The target is a bacterial DUF2769 domain-containing protein, or possibly one domain of it: MNVMKKVEDNYENETICIRFCGSCPSYPGVKGELLFCARGKSTSPNQKSGCNCGLCDIWNKYDLDDFYYCIK

The starting design is a 93-residue minibinder: SLPELKALIVISRLKEVVKDHKTRVRKIDRTVNSGIEDGDKPQNIVYNVIGYAKFILLKSKKTGKRSKKDLKEIEKLINELEIIREELIKENQ

The predicted pose of the binder on its target:
């Protein structure tokens, strides 16, 4: 198990996520969906139109290297 | 396009400013290559890279031992990247 790249699913990370995924051009807009890098893709994914992951404090803290967790 | 050309110039200058963080510079290159391999639209690849570039610059401003000249260049690059990000968002509307 790779524990260093696994994003914790908690309130603090969800709150941070609002600033980055919530305002992302690719955000799917499904109410209540956030923190896709911990929870998995959206139930109704959007098309790729740019991704805020590279700027995201969570993405960088956990040293992630993929994009579009909300879609794939 | 003009925003994409602006981004390439800013990213080139960013690599000089933060060359002591070679792992992060290489991650910029991997982000571009991965987007190309996935067939992503160039403007979306540039948008993604600019986000990470801005993060690098913000972190370098905060934690590095930088001269006043370096700090001013970092501030200028951050501002230029944000303008480009906004232009790319408008292009995708």
């Amino acid at each position: 198990m790779n524990v260093m790249k696994k994003v914790e699913d908690n309130y603090e990370n969800e709150t941070i996520c609002i600033r980055f995924c919530g305002s992302c051009p690719s955000y799917p807009g499904v109410k209540g969906e956030l923190l896709f890098c911990a929870r998995g893709k959206s139930t109704s994914p959007n098309q790729k139109s740019g991704c805020n992951c590279g700027l995201c404090d969570i993405w960088n803290k956990y040293d992630l290297d993929d994009f579009y967790y909300c879609i794939k | 396009s003009l925003p994409e050309l602006k981004a390439l110039i800013v990213i080139s200058r960013l690599k000089e400013v933060v060359k002591d963080h070679k792992t992060r510079v290489r991650k910029i290159d991997r982000t571009v290559n991965s987007g190309i391999e996935d067939g992503d639209k160039p403007q979306n690849i540039v948008y993604n890279v600019i986000g990470y570039a801005k993060f690098i610059l913000l972190k370098s401003k905060k934690t590095g031992k930088r001269s006043k000249k370096d700090l001013k260049e970092i501030e200028k690059l951050i501002n230029e990247l944000e303008i480009i990000r906004e232009e790319l968002i408008k292009e995708n509307q």

The site on the target includes a loop from Lys48 to Asn52, a helical patch with Leu55 and Trp59, and a loop with Asp63, Asp65 and Phe67. Pro25 and Lys72 also take part. The binder meets it mainly with its second and third helices. All structures here are generated by a model, and all binding effects are predicted from them rather than measured.

## Step 1: N48F

What happens when the binder's Asn48, in helix 3, becomes phenylalanine? N48F is strongly disfavored by the calculation. Asn48 hydrogen-bonds to the backbone of target Cys51 and rests against that residue and Phe67. A phenyl ring cannot make the bond and may be too bulky for the space. The variant yields no reliable bound structure, and the starting design remains the current lead.

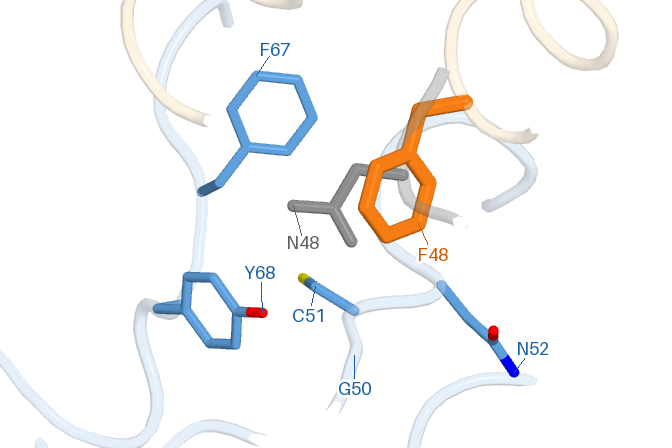
N48F near target Cys51 and Phe67, with the old side chain in gray, the new one in orange and target residues in blue. Each close-up shows one of several predicted models, with close polar atoms joined by dashes; only those that persist from model to model count as bonds in the text.

## Step 2: N44H

How does histidine fare one turn earlier in that helix? With N44H, predicted affinity is higher, and this becomes the current lead. Histidine gives up the asparagine's hydrogen bonds to the backbone of target Lys48 and Gly50 but still lies against Ser49 and Gly50. Elsewhere, binder Asp38 gains a salt bridge to target Lys48, and binder Ile89 meets target Pro25. The larger side chain may seat the binder better along this loop.

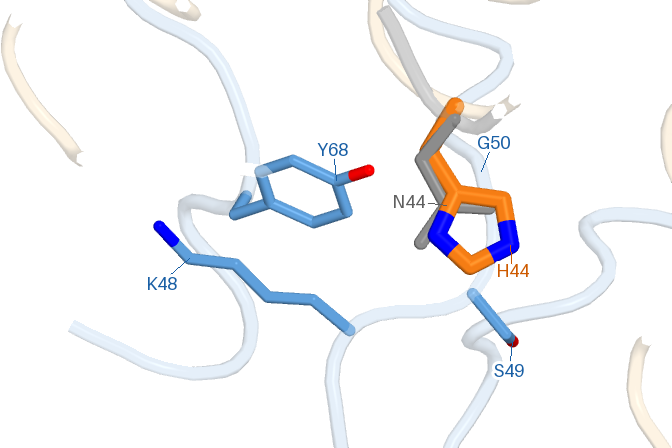
N44H beside target Lys48, Ser49 and Gly50.

## Step 3: Y47R

Can arginine stand in for the binder's Tyr47, also in helix 3? Y47R lowers predicted affinity. Tyrosine covers target Pro25, Gly50 and Cys51 and hydrogen-bonds to Asn52. Arginine keeps the Pro25 contact and the bond but leaves Gly50 and Cys51, suggesting that a flat ring suits this surface better than a flexible chain. New salt bridges from binder Arg26 to target Asp63 and Asp65 do not make up the difference.

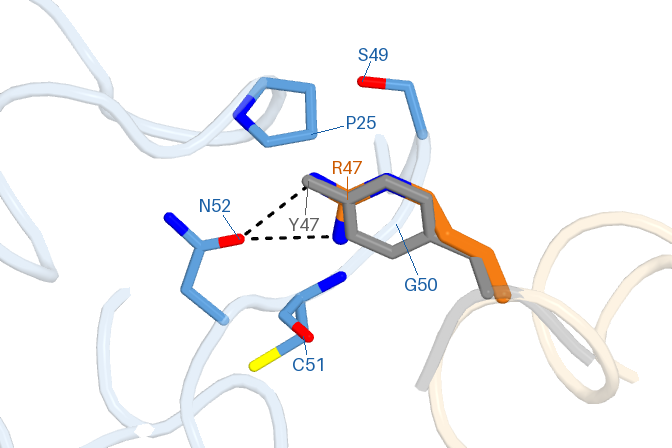
Y47R with target Pro25, Gly50, Cys51 and Asn52.

## Step 4: K27L

What if the binder's Lys27, in helix 2, is replaced by leucine? The calculation disfavors K27L heavily. Lysine lays its carbon chain on target Trp59, forms a salt bridge with Asp63 and hydrogen-bonds to the Leu64 backbone. Leucine can supply neither polar interaction, which is probably why the model cannot place this variant with confidence.

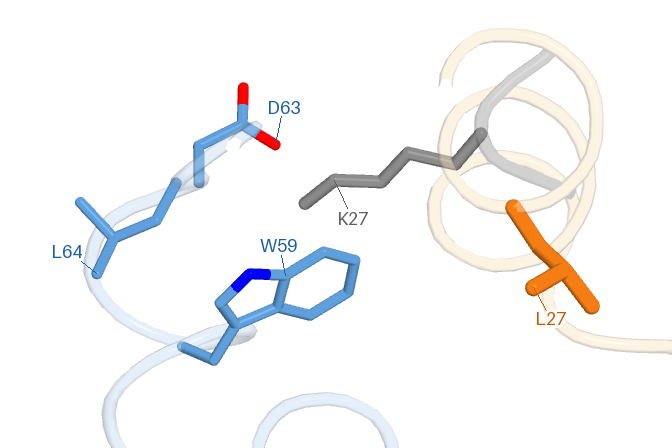
K27L near target Trp59, Asp63 and Leu64.

## Step 5: Y47N

What does a small polar residue do at binder position 47? Predicted affinity is far lower with Y47N. Asparagine only grazes target Gly50 and Cys51, and the tyrosine's contact with Pro25 and bond to Asn52 are both gone. Arginine retains those two and costs less, so reach appears to matter here as well as a broad face.

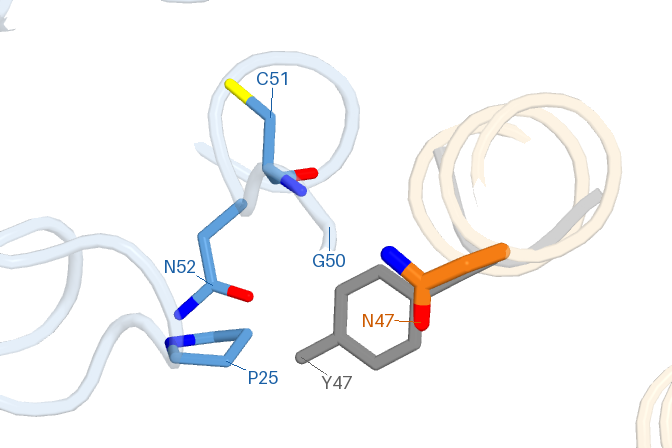
Y47N with target Pro25, Gly50, Cys51 and Asn52.

## Step 6: F55L

How does leucine compare with the binder's Phe55, farther along helix 3? F55L is disfavored by the calculation. Like phenylalanine, the leucine touches target Leu55 and Asn60, and it adds Gly54, so these contacts alone do not explain the decline. An aromatic ring may cover the helical patch more snugly than a branched chain.

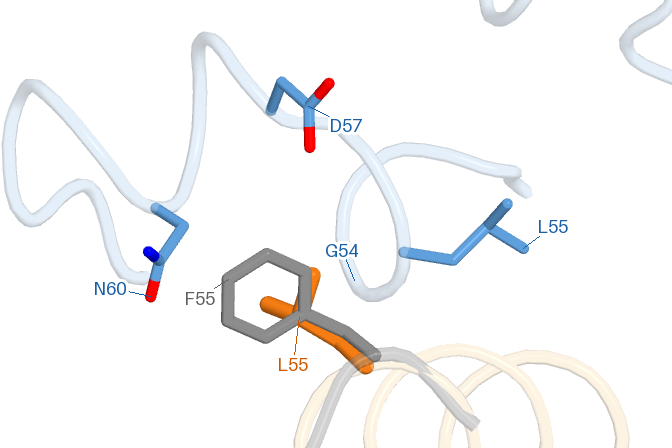
F55L against target Gly54, Leu55 and Asn60.

## Step 7: H44L

What comes of putting leucine at binder position 44? H44L leaves predicted affinity about the same, and the current lead keeps histidine. The contact shifts from target Ser49 and Gly50 to Lys48 and Ser49, so covering the loop seems to count for more than hydrogen bonding to it. Binder Lys54, Arg85 and Ile89 lose contacts here, as they do in steps 3, 5 and 6, which makes those losses a weak explanation for the earlier declines.

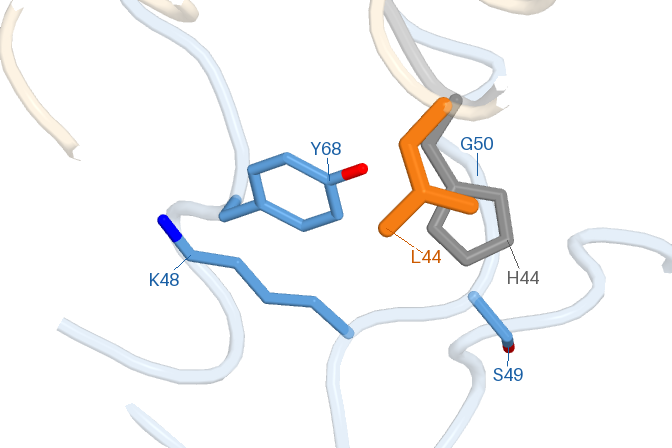
H44L beside target Lys48, Ser49 and Gly50.

## Step 8: D40Y

What follows when Asp40, in the binder's loop between helices 2 and 3, becomes tyrosine? D40Y brings a large drop in predicted affinity. The aspartate forms a salt bridge with target Lys48. Tyrosine removes the negative charge and adds a bulky ring, and either change could be why no dependable complex emerges.

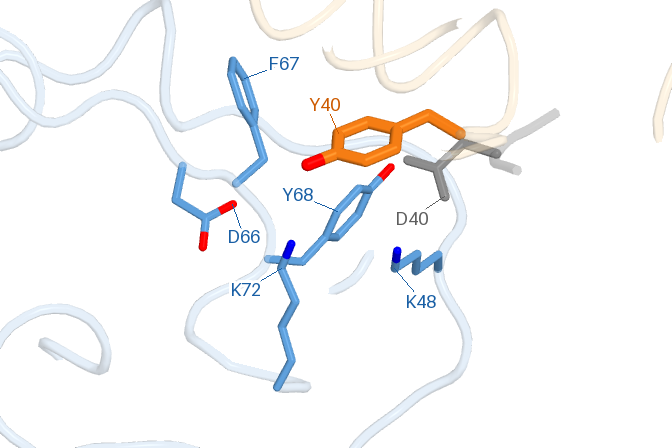
D40Y, laid onto the earlier design's pose, near target Lys48, Phe67 and Lys72.

## Step 9: K27M

Can methionine, long and unbranched like lysine, serve at binder position 27? K27M is strongly disfavored by the calculation. Methionine still lies on target Trp59, but the salt bridge to Asp63 and the bond to the Leu64 backbone vanish. Taken with the leucine result, this points to lysine's charged tip as the feature that matters.

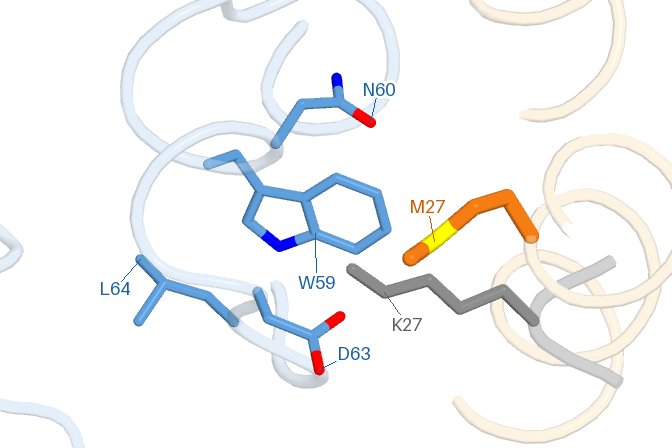
K27M with target Trp59, Asp63 and Leu64.

## Step 10: K54E

What is the effect of reversing the charge of the binder's Lys54, in helix 3? Predicted affinity falls steeply with K54E, and the model finds no trustworthy way to bind. The lysine touches only target Leu55, with no salt bridge to lose, so its contacts do not account for so large an effect. Repulsion from the target's acidic residues is one possibility.

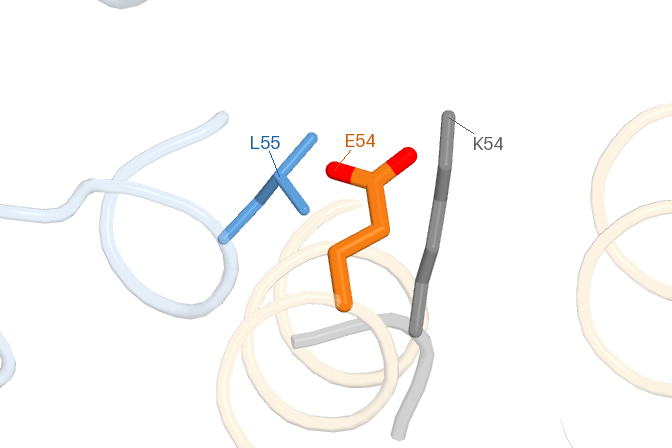
K54E, laid onto the earlier design's pose, beside target Leu55.

## Step 11: K54R

And if binder position 54 stays positive but takes arginine? K54R gives lower predicted affinity. Arginine just brushes target Leu55, where lysine rests against it. The binder also loses the Asp38 bridge to target Lys48 and the Ile89 contact with target Pro25. Positive charge alone is evidently not enough, and a shift in seating may be responsible.

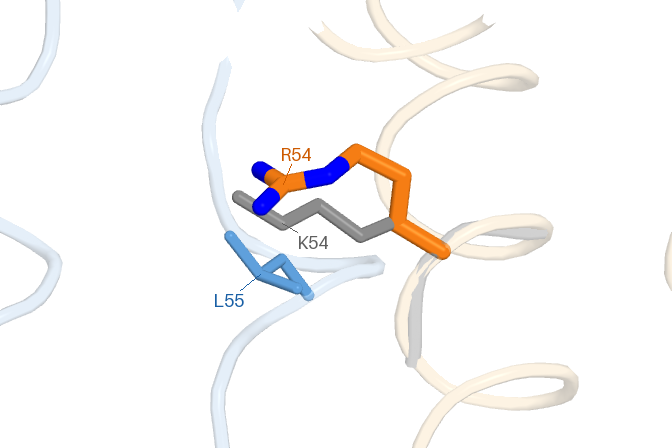
K54R beside target Leu55.

## Step 12: G51M

What does adding a side chain at the binder's Gly51, in the middle of helix 3, do? The calculation favors G51M, which joins N44H in the current lead. Glycine scarcely reaches target Gly54 and Leu55, whereas methionine settles against Asn52 and Leu55. Binder Arg26 gains a salt bridge to target Asp63 and binder Arg30 bonds to the target's Asp65 backbone, while binder Lys54 eases away from target Leu55. Filling a gap may help, as may removing a flexible glycine from a helix.

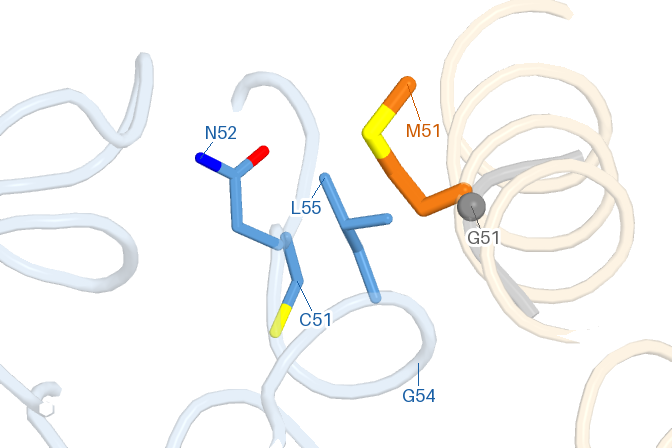
G51M among target Cys51, Asn52, Gly54 and Leu55.

## Step 13: K54Y

With Met51 in place, how does tyrosine fare at binder position 54? The calculation is essentially indifferent to K54Y, and lysine stays. Both side chains make only glancing contact with target Leu55. In this background the position seems peripheral and needs no positive charge, though the glutamate and arginine results on the previous lead show that it is not freely interchangeable.

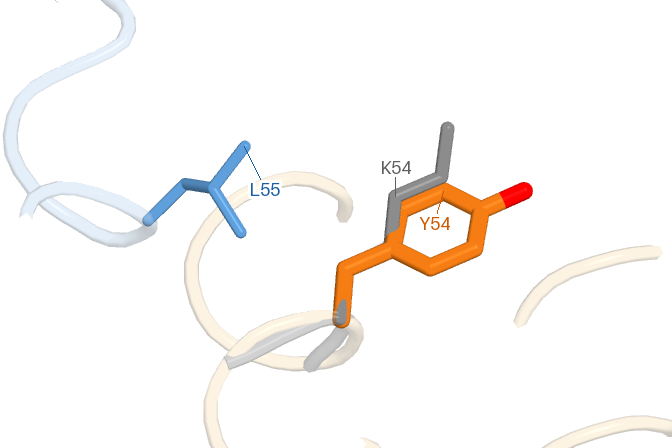
K54Y beside target Leu55.

## Step 14: F55Y

What changes when the binder's Phe55 gains a hydroxyl? Predicted affinity holds about level with F55Y, which is not carried forward. Tyrosine sits on target Leu55 and Asn60 as phenylalanine does, and the hydroxyl makes no new bond to the target. Since leucine fares worse here, the shared aromatic ring is the likely asset.

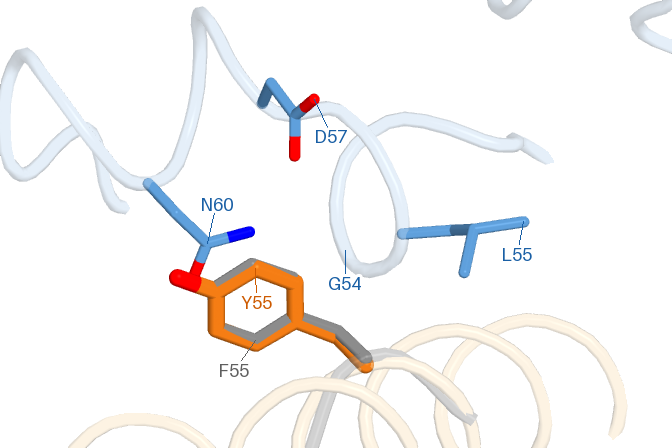
F55Y against target Gly54, Leu55 and Asn60.

## Step 15: M51A

What happens when the binder's Met51 is trimmed to alanine? M51A makes no appreciable difference to predicted affinity, and the current lead keeps methionine. Alanine trades firm contact with target Asn52 and Leu55 for light touches on Cys51, Asn52, Gly54 and Leu55. The gain in step 12 may therefore owe more to replacing glycine, by steadying the helix or adding a little bulk, than to methionine's length.

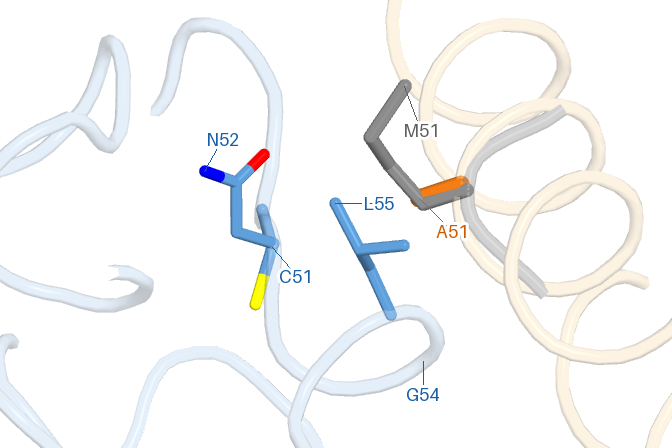
M51A among target Cys51, Asn52, Gly54 and Leu55.

## Step 16: N48S

How does serine, smaller but still polar, do at binder position 48? N48S is disfavored by the calculation. Serine loses the asparagine's hydrogen bond to the backbone of target Cys51 and only skims Cys51 and Tyr68. With phenylalanine faring poorly too, the position appears to need a hydrogen-bonding group of the right length.

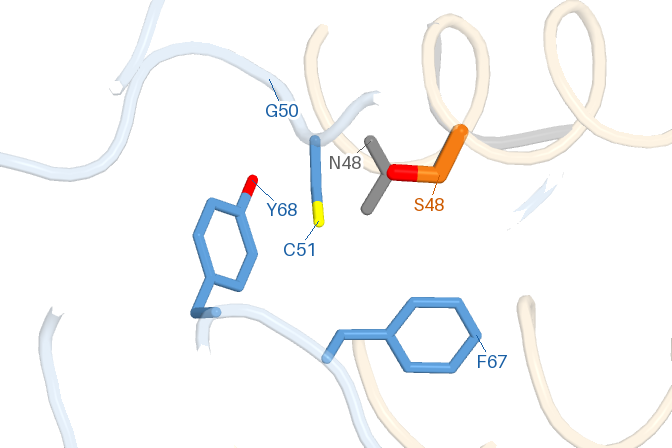
N48S near target Cys51, Phe67 and Tyr68.

## The resulting design

The best design overall carries N44H/G51M, and its predicted affinity is far higher than that of the start, with a confidently modelled interface: SLPELKALIVISRLKEVVKDHKTRVRKIDRTVNSGIEDGDKPQHIVYNVIMYAKFILLKSKKTGKRSKKDLKEIEKLINELEIIREELIKENQ

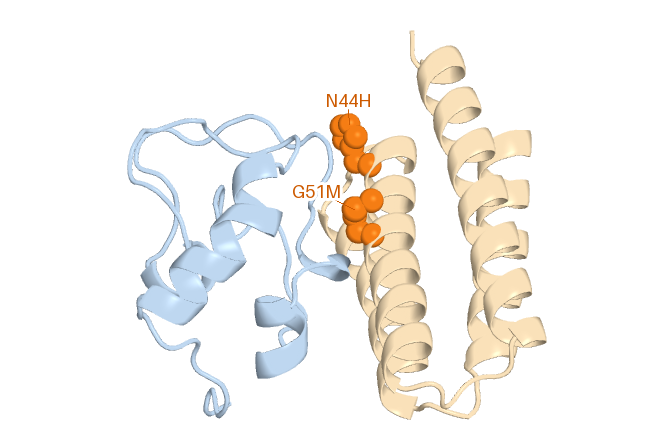
The whole final complex, with the target in pale blue, the binder in pale orange and the side chains changed by N44H/G51M as orange spheres.

## What this target wants

The predictions favor a binder anchored by complementary charges. Binder Lys27 crosses target Trp59 to reach Asp63 and the Leu64 backbone, while binder Asp40 pairs with target Lys48. Along helix 3, they favor Tyr47 spanning target Pro25 and the Gly50 to Asn52 stretch, Asn48 bonding to the target's Cys51 backbone, and phenylalanine or tyrosine at 55 over target Leu55 and Asn60. Binder Asp38 and Tyr52 also contribute modelled contacts but are untested by mutation.

Other binder positions allow some choice. Histidine or leucine serves at 44, methionine or alanine at 51, and lysine or tyrosine at 54 when Met51 is present.

The calculation argues against uncharged hydrophobic residues at binder position 27, tyrosine at 40, and giving up the ring at 47 or 55. It also disfavors a much bulkier or a shorter side chain at 48, glycine at 51, and arginine or especially glutamate at 54.